Researcher: The surface this nanobody covers is a stretch of strands and adjoining loops on a bacterial YdhG-like domain-containing protein, where aromatic side chains mix with charges of both signs.

The target sequence is: MKKSNDEKVQYFLDEIKIKNEGQFKILQKLRELVFKAHPKTIERIMYGGIMFSLSEDFGGIFLSKNHISFEFGKGFLLKDTKKLLEGTGKFRRHLKLFSIEDIKNKDVDFYIKQIG

The starting nanobody is: QWQLVESGGGLVQAGGSLRLSCTASGFAFSEVDSGWYRQTAGNEREWVAWINRRGRTEYADSVKGRFTISRDNAKNTVYLQMNSLKPEDTAVYYCAADLFDPSEGTFGRYWGQGTPVTVSS

Modeller: The structures and binding effects here are all computed, and only experiments could confirm them. Numbering runs sequentially along each chain, without an antibody scheme. Mutations are always in the binder, and each trial is compared with the parent, the best design so far.

Researcher: In CDR3, D98 forms a salt bridge with target R92, and P102 grazes target L63 and S64. Does D98E/P102R outperform the parent?

Modeller: No, predicted binding is on par, so the parent stays. E98 keeps the bridge and also rests against R92, while R102 makes only glancing contacts. Binder W50 gains contact with target K74.

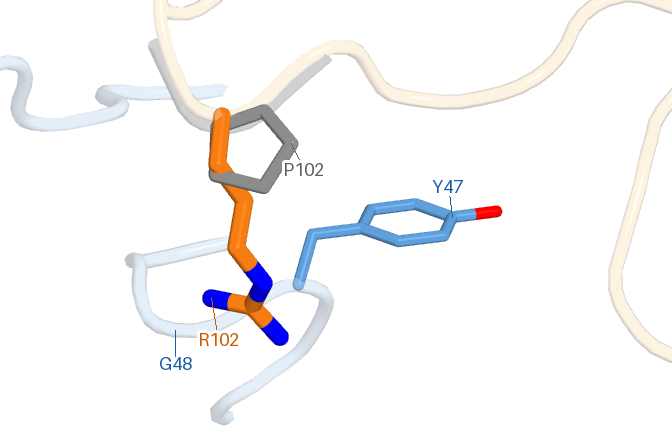
P102R near target Y47 and G48, with the old side chain gray, the new one orange and target residues blue. These views use one predicted model apiece and draw its polar contacts as dashes; a bond that most other predictions lack is treated as absent in the text.

Researcher: The backbone of G105, in CDR3, hydrogen-bonds to target S69. Which way does affinity move with G105Y?

Modeller: Sharply downward in the prediction, with no reliable bound arrangement. A tyrosine ring probably cannot fit where the loop lies so close to the target.

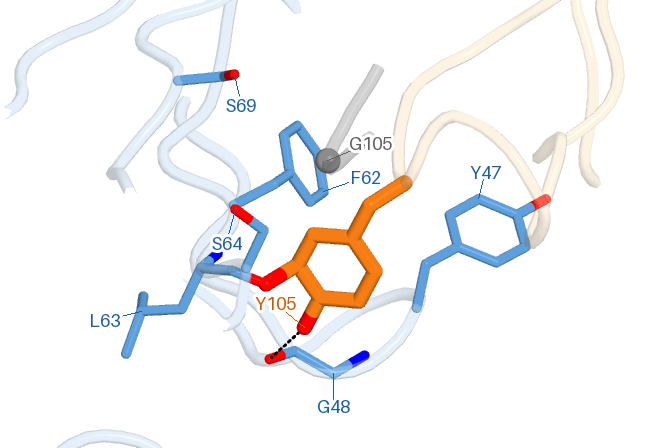
G105Y among target Y47, F62, L63, S64 and S69.

Researcher: Would D98K, at the aspartate paired with target R92, mature affinity?

Modeller: No, it erodes predicted affinity severely, and the binder finds no convincing placement. Lysine presumably turns an attraction to R92 into repulsion.

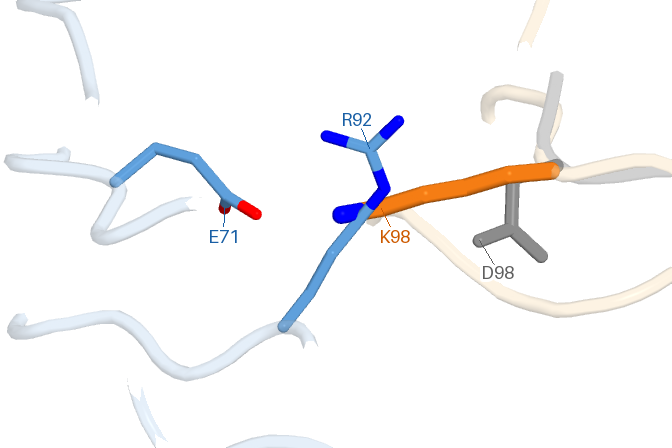
D98K laid onto the parent's pose, beside target E71 and R92.

Researcher: G105A adds a methyl group to the glycine bonded to target S69. Gain, loss or wash?

Modeller: A predicted gain, and G105A is carried forward. Alanine keeps the backbone bond and nestles against target F62, L63 and S64. It seems to fill a hollow too small for tyrosine.

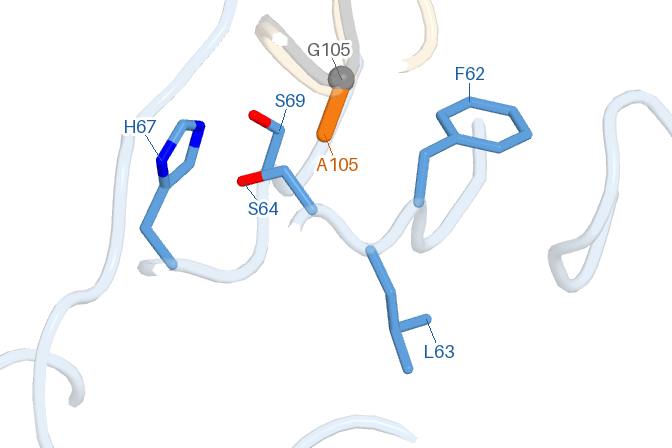
G105A with target F62, L63, S64, H67 and S69.

Researcher: F107, in CDR3, lies against target Y47, E71 and R92. Is it true that F107I would impair recognition?

Modeller: True, modelled recognition suffers badly, leaving no dependable pose. Isoleucine is hydrophobic too, but its branched shape probably cannot replace a flat ring against those side chains.

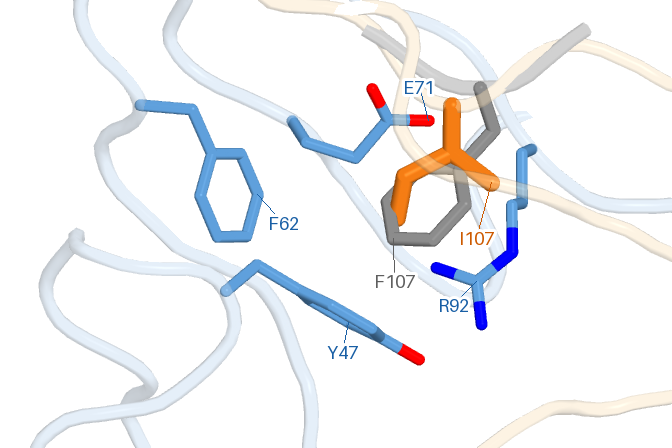
F107I with target Y47, F62, E71 and R92.

Researcher: D98 pairs with target R92, while A105 contacts target F62, L63, S64 and S69. Does D98E/A105F improve, impair or maintain binding?

Modeller: It likely impairs it greatly, and no credible complex emerges. Neither mutation is isolated, but the tyrosine result makes crowding at position 105 the likelier cause.

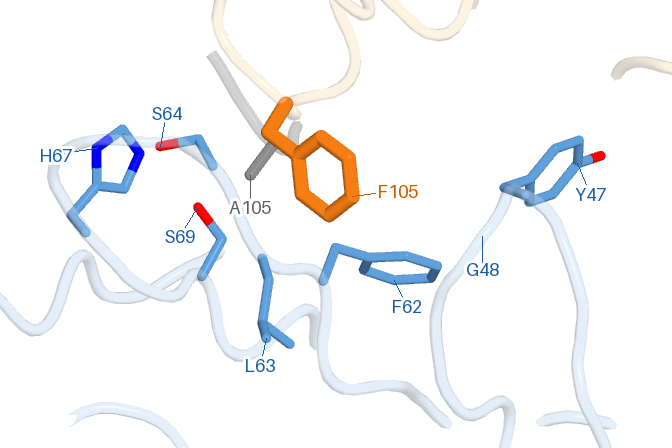
A105F among target Y47, F62, L63, S64 and S69.

Researcher: F107V replaces the ring that meets target Y47, E71 and R92. Does it outperform the parent?

Modeller: No, it is predicted to underperform by a wide margin, with its placement uncertain. Valine offers even less surface than isoleucine, again suggesting that this site needs a broad ring.

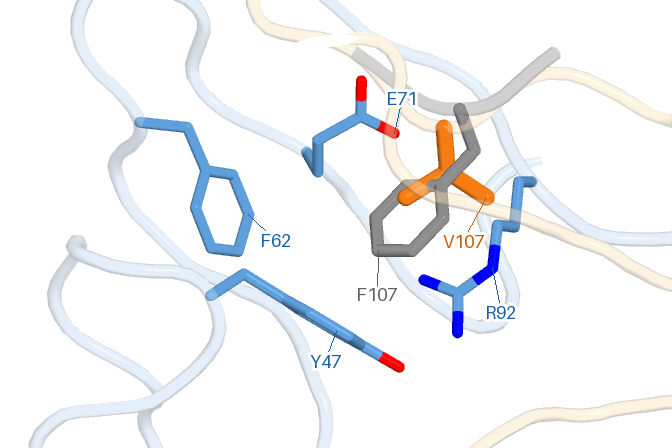
F107V with target Y47, F62, E71 and R92.

Researcher: T106, in CDR3, both touches and hydrogen-bonds to target H94. Where does affinity go with T106Q?

Modeller: Downward, as computed. Glutamine still bonds to H94 but loses the close packing. Compact threonine apparently supplies both at once.

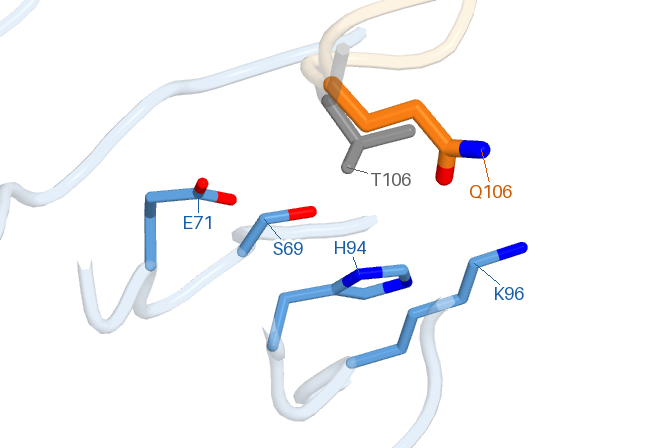
T106Q with target S69, E71, H94 and K96.

Researcher: R54, in CDR2, sits near the similarly charged target R44, and P102 skims target L63 and S64. Would R54I/P102L be affinity-maturing?

Modeller: No, expected affinity falls steeply, and there is no trustworthy pose to inspect. Losing proline might loosen CDR3, or isoleucine might suit its charged surroundings poorly; the effects cannot be separated.

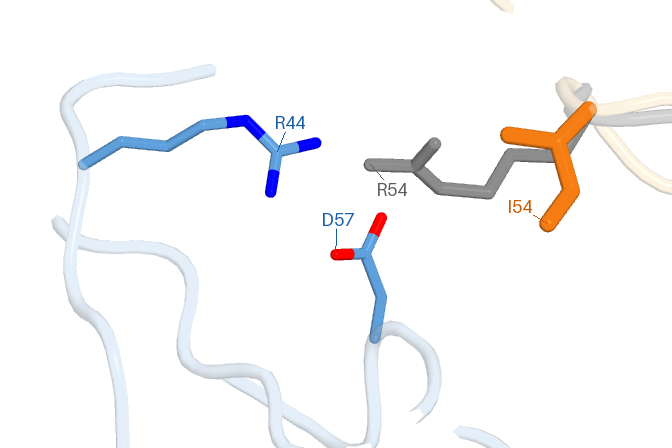
R54I laid onto the parent's pose, near target R44 and D57.

Researcher: F100, in CDR3, rests on target Y47 and F62. Is F100M a gain, a loss or a wash?

Modeller: A large predicted loss, without a settled binding mode. Flexible methionine is probably a poor substitute for a rigid ring meeting two other aromatics.

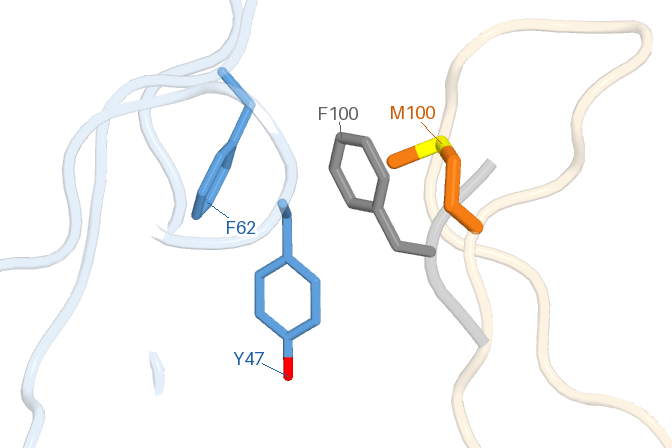
F100M laid onto the parent's pose, beside target Y47 and F62.

Researcher: R54 is close to target R44, and D98 bridges to target R92. R54E/D98E would impair recognition: true?

Modeller: Not true; predicted recognition improves, and both mutations join the parent. E98 keeps the bridge and adds packing against R92. E54 removes the like-charge pairing with R44, though it sits near the acidic target E56 and D57. Either mutation, or both, could be responsible.

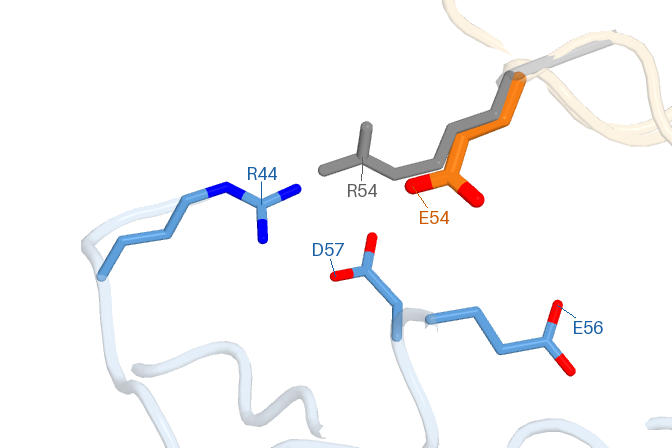
R54E with target R44, E56 and D57.

Researcher: D33, in CDR1, also forms a salt bridge with target R92, while E54 neighbours target E56 and D57. What is your estimate for D33R/E54D?

Modeller: It likely impairs binding heavily. R33 puts a positive charge beside R92, and D54 has no lasting contact. Binder E58 gains a bridge to target K74, and binder R53 is no longer near R92. I suspect the charge reversal at 33, although it is not isolated.

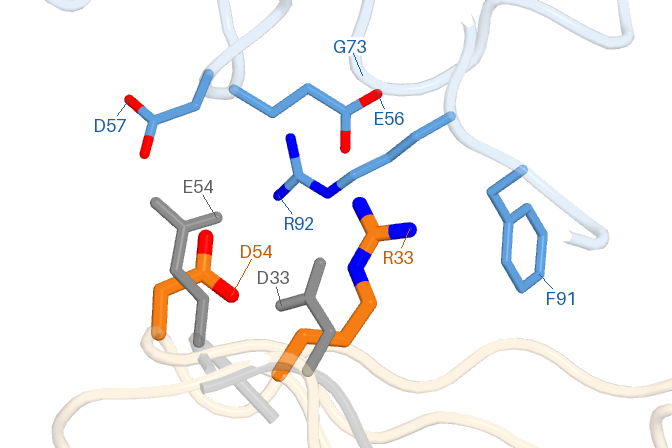
D33R/E54D with target E56, D57, G73, F91 and R92.

Researcher: P102 still only brushes target L63 and S64. Does P102R alone beat the parent?

Modeller: No, it underperforms in the prediction. Arginine brushes the same residues, and binder E58 gains a bridge to target K74, so the contacts do not explain the drop. Proline may help shape the loop.

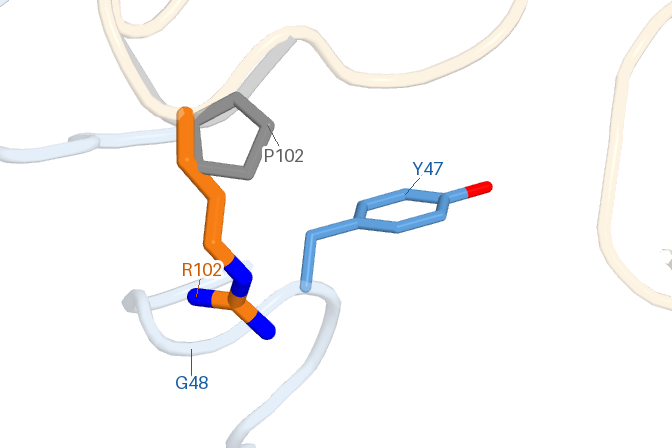
P102R near target Y47 and G48.

Researcher: E54S removes the acid beside target E56 and D57. Which direction does affinity take?

Modeller: Computed affinity stays put, so the parent keeps E54. Serine makes no persistent contact, suggesting that a negative charge is not essential here.

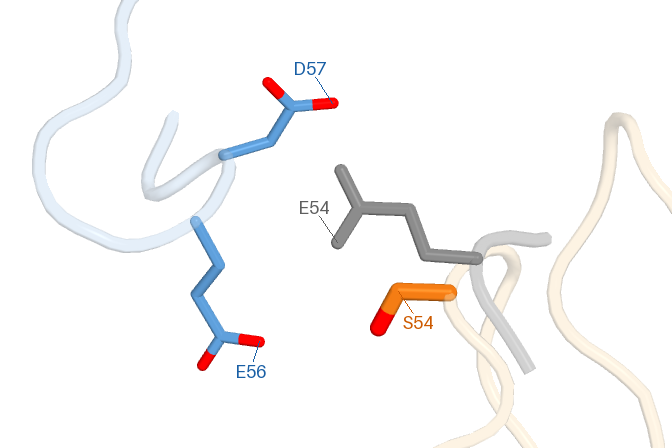
E54S beside target E56 and D57.

Researcher: Would F100K, replacing the ring against target Y47 and F62, mature affinity?

Modeller: No, it is predicted to erode it drastically, with no well-defined complex. Lysine removes the ring and brings charge to an aromatic patch, both probably costly.

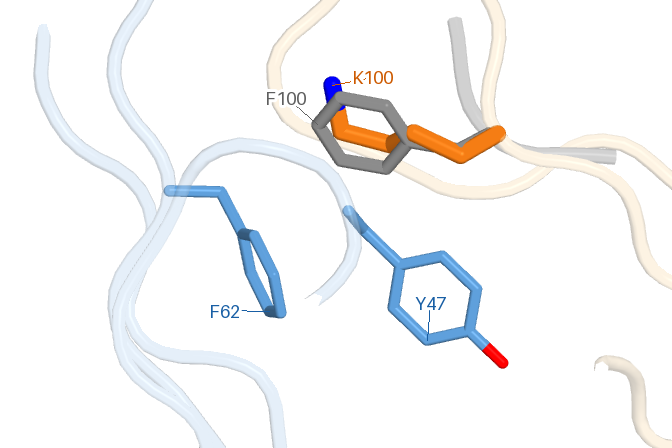
F100K beside target Y47 and F62.

Researcher: E54 lies near target E56 and D57. In this parent, T106 hydrogen-bonds to target E71 and H94 and leans on the latter. E54H/T106L: gain, loss or wash?

Modeller: A large modelled loss. H54 gains a hydrogen bond to D57, while L106 still touches H94 but loses both of threonine's bonds. Those lost bonds are a plausible cause, though histidine may contribute.

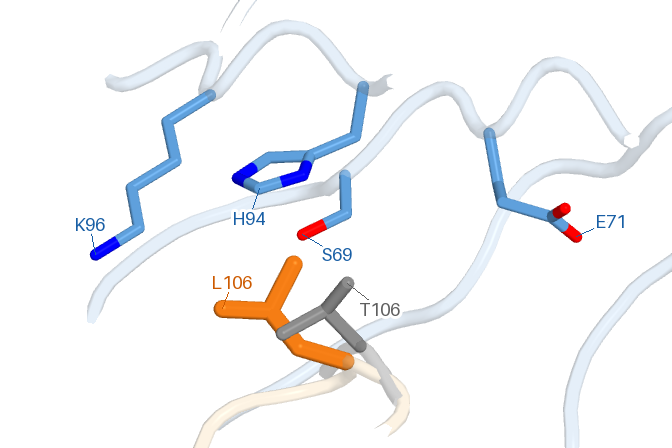
T106L with target S69, E71, H94 and K96.

Researcher: E58, in CDR2, sits against target F91. Is it true that E58F would impair recognition?

Modeller: Not true; predicted recognition holds steady, and E58 stays. Phenylalanine contacts target K74 as well as F91. That may just offset losing the salt bridge glutamate makes with K74 in some designs.

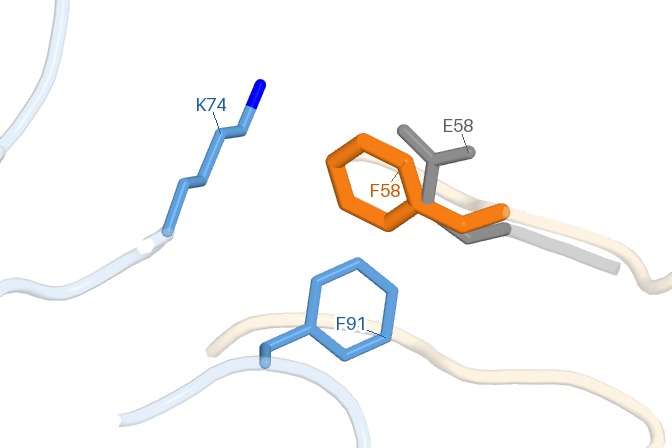
E58F with target K74 and F91.

Researcher: R53, in CDR2, contacts target M46 and bridges to target D57, with target R44 and R92 nearby. Does R53Y improve, impair or maintain binding?

Modeller: It likely improves it, and R53Y is kept. Tyrosine retains packing against M46 and D57 and hydrogen-bonds to D57, which binder E54 now touches too. A neutral ring probably preserves the fit while relieving repulsion from the two target arginines.

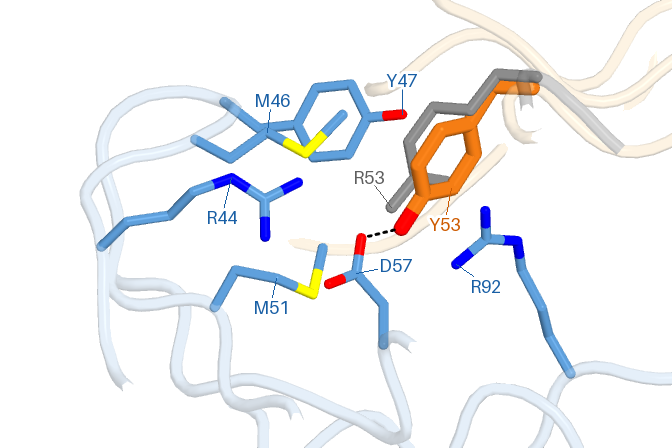
R53Y among target R44, M46, Y47, M51, D57 and R92.

Researcher: Which design is best overall?

Modeller: The one carrying R53Y/R54E/D98E/G105A. It is predicted to bind far better than the start, with moderate confidence in its modelled interface.

Its sequence is: QWQLVESGGGLVQAGGSLRLSCTASGFAFSEVDSGWYRQTAGNEREWVAWINYEGRTEYADSVKGRFTISRDNAKNTVYLQMNSLKPEDTAVYYCAAELFDPSEATFGRYWGQGTPVTVSS

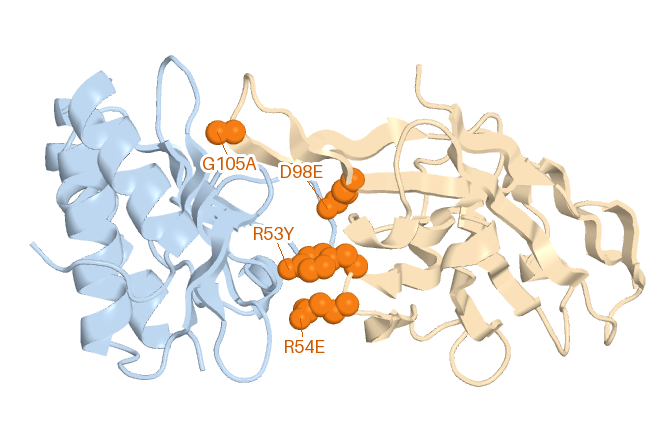
The final complex, with the target pale blue, the binder pale orange and the side chains that differ from the start as orange spheres.

Researcher: What does this target want from a binder?

Modeller: The predictions favor a closely fitted CDR3. That means phenylalanines at binder positions 100 and 107 around target Y47, a small alanine at 105 against target F62, L63 and S64, and a compact, polar threonine at 106 on target H94. Proline is preferred at 102 despite making little contact.

They also favor acids at binder positions 33 and 98 to pair with target R92, and tyrosine over arginine at 53. Position 54 accepts glutamate or serine, and 58 glutamate or phenylalanine. Binder W47 and W50 cover target F91, and binder E104 pairs with target K96, but no trial tests their importance.

The predictions argue against bulky rings at 105, replacing the rings at 100 or 107 with nonaromatic side chains, and placing positive charge beside target R92.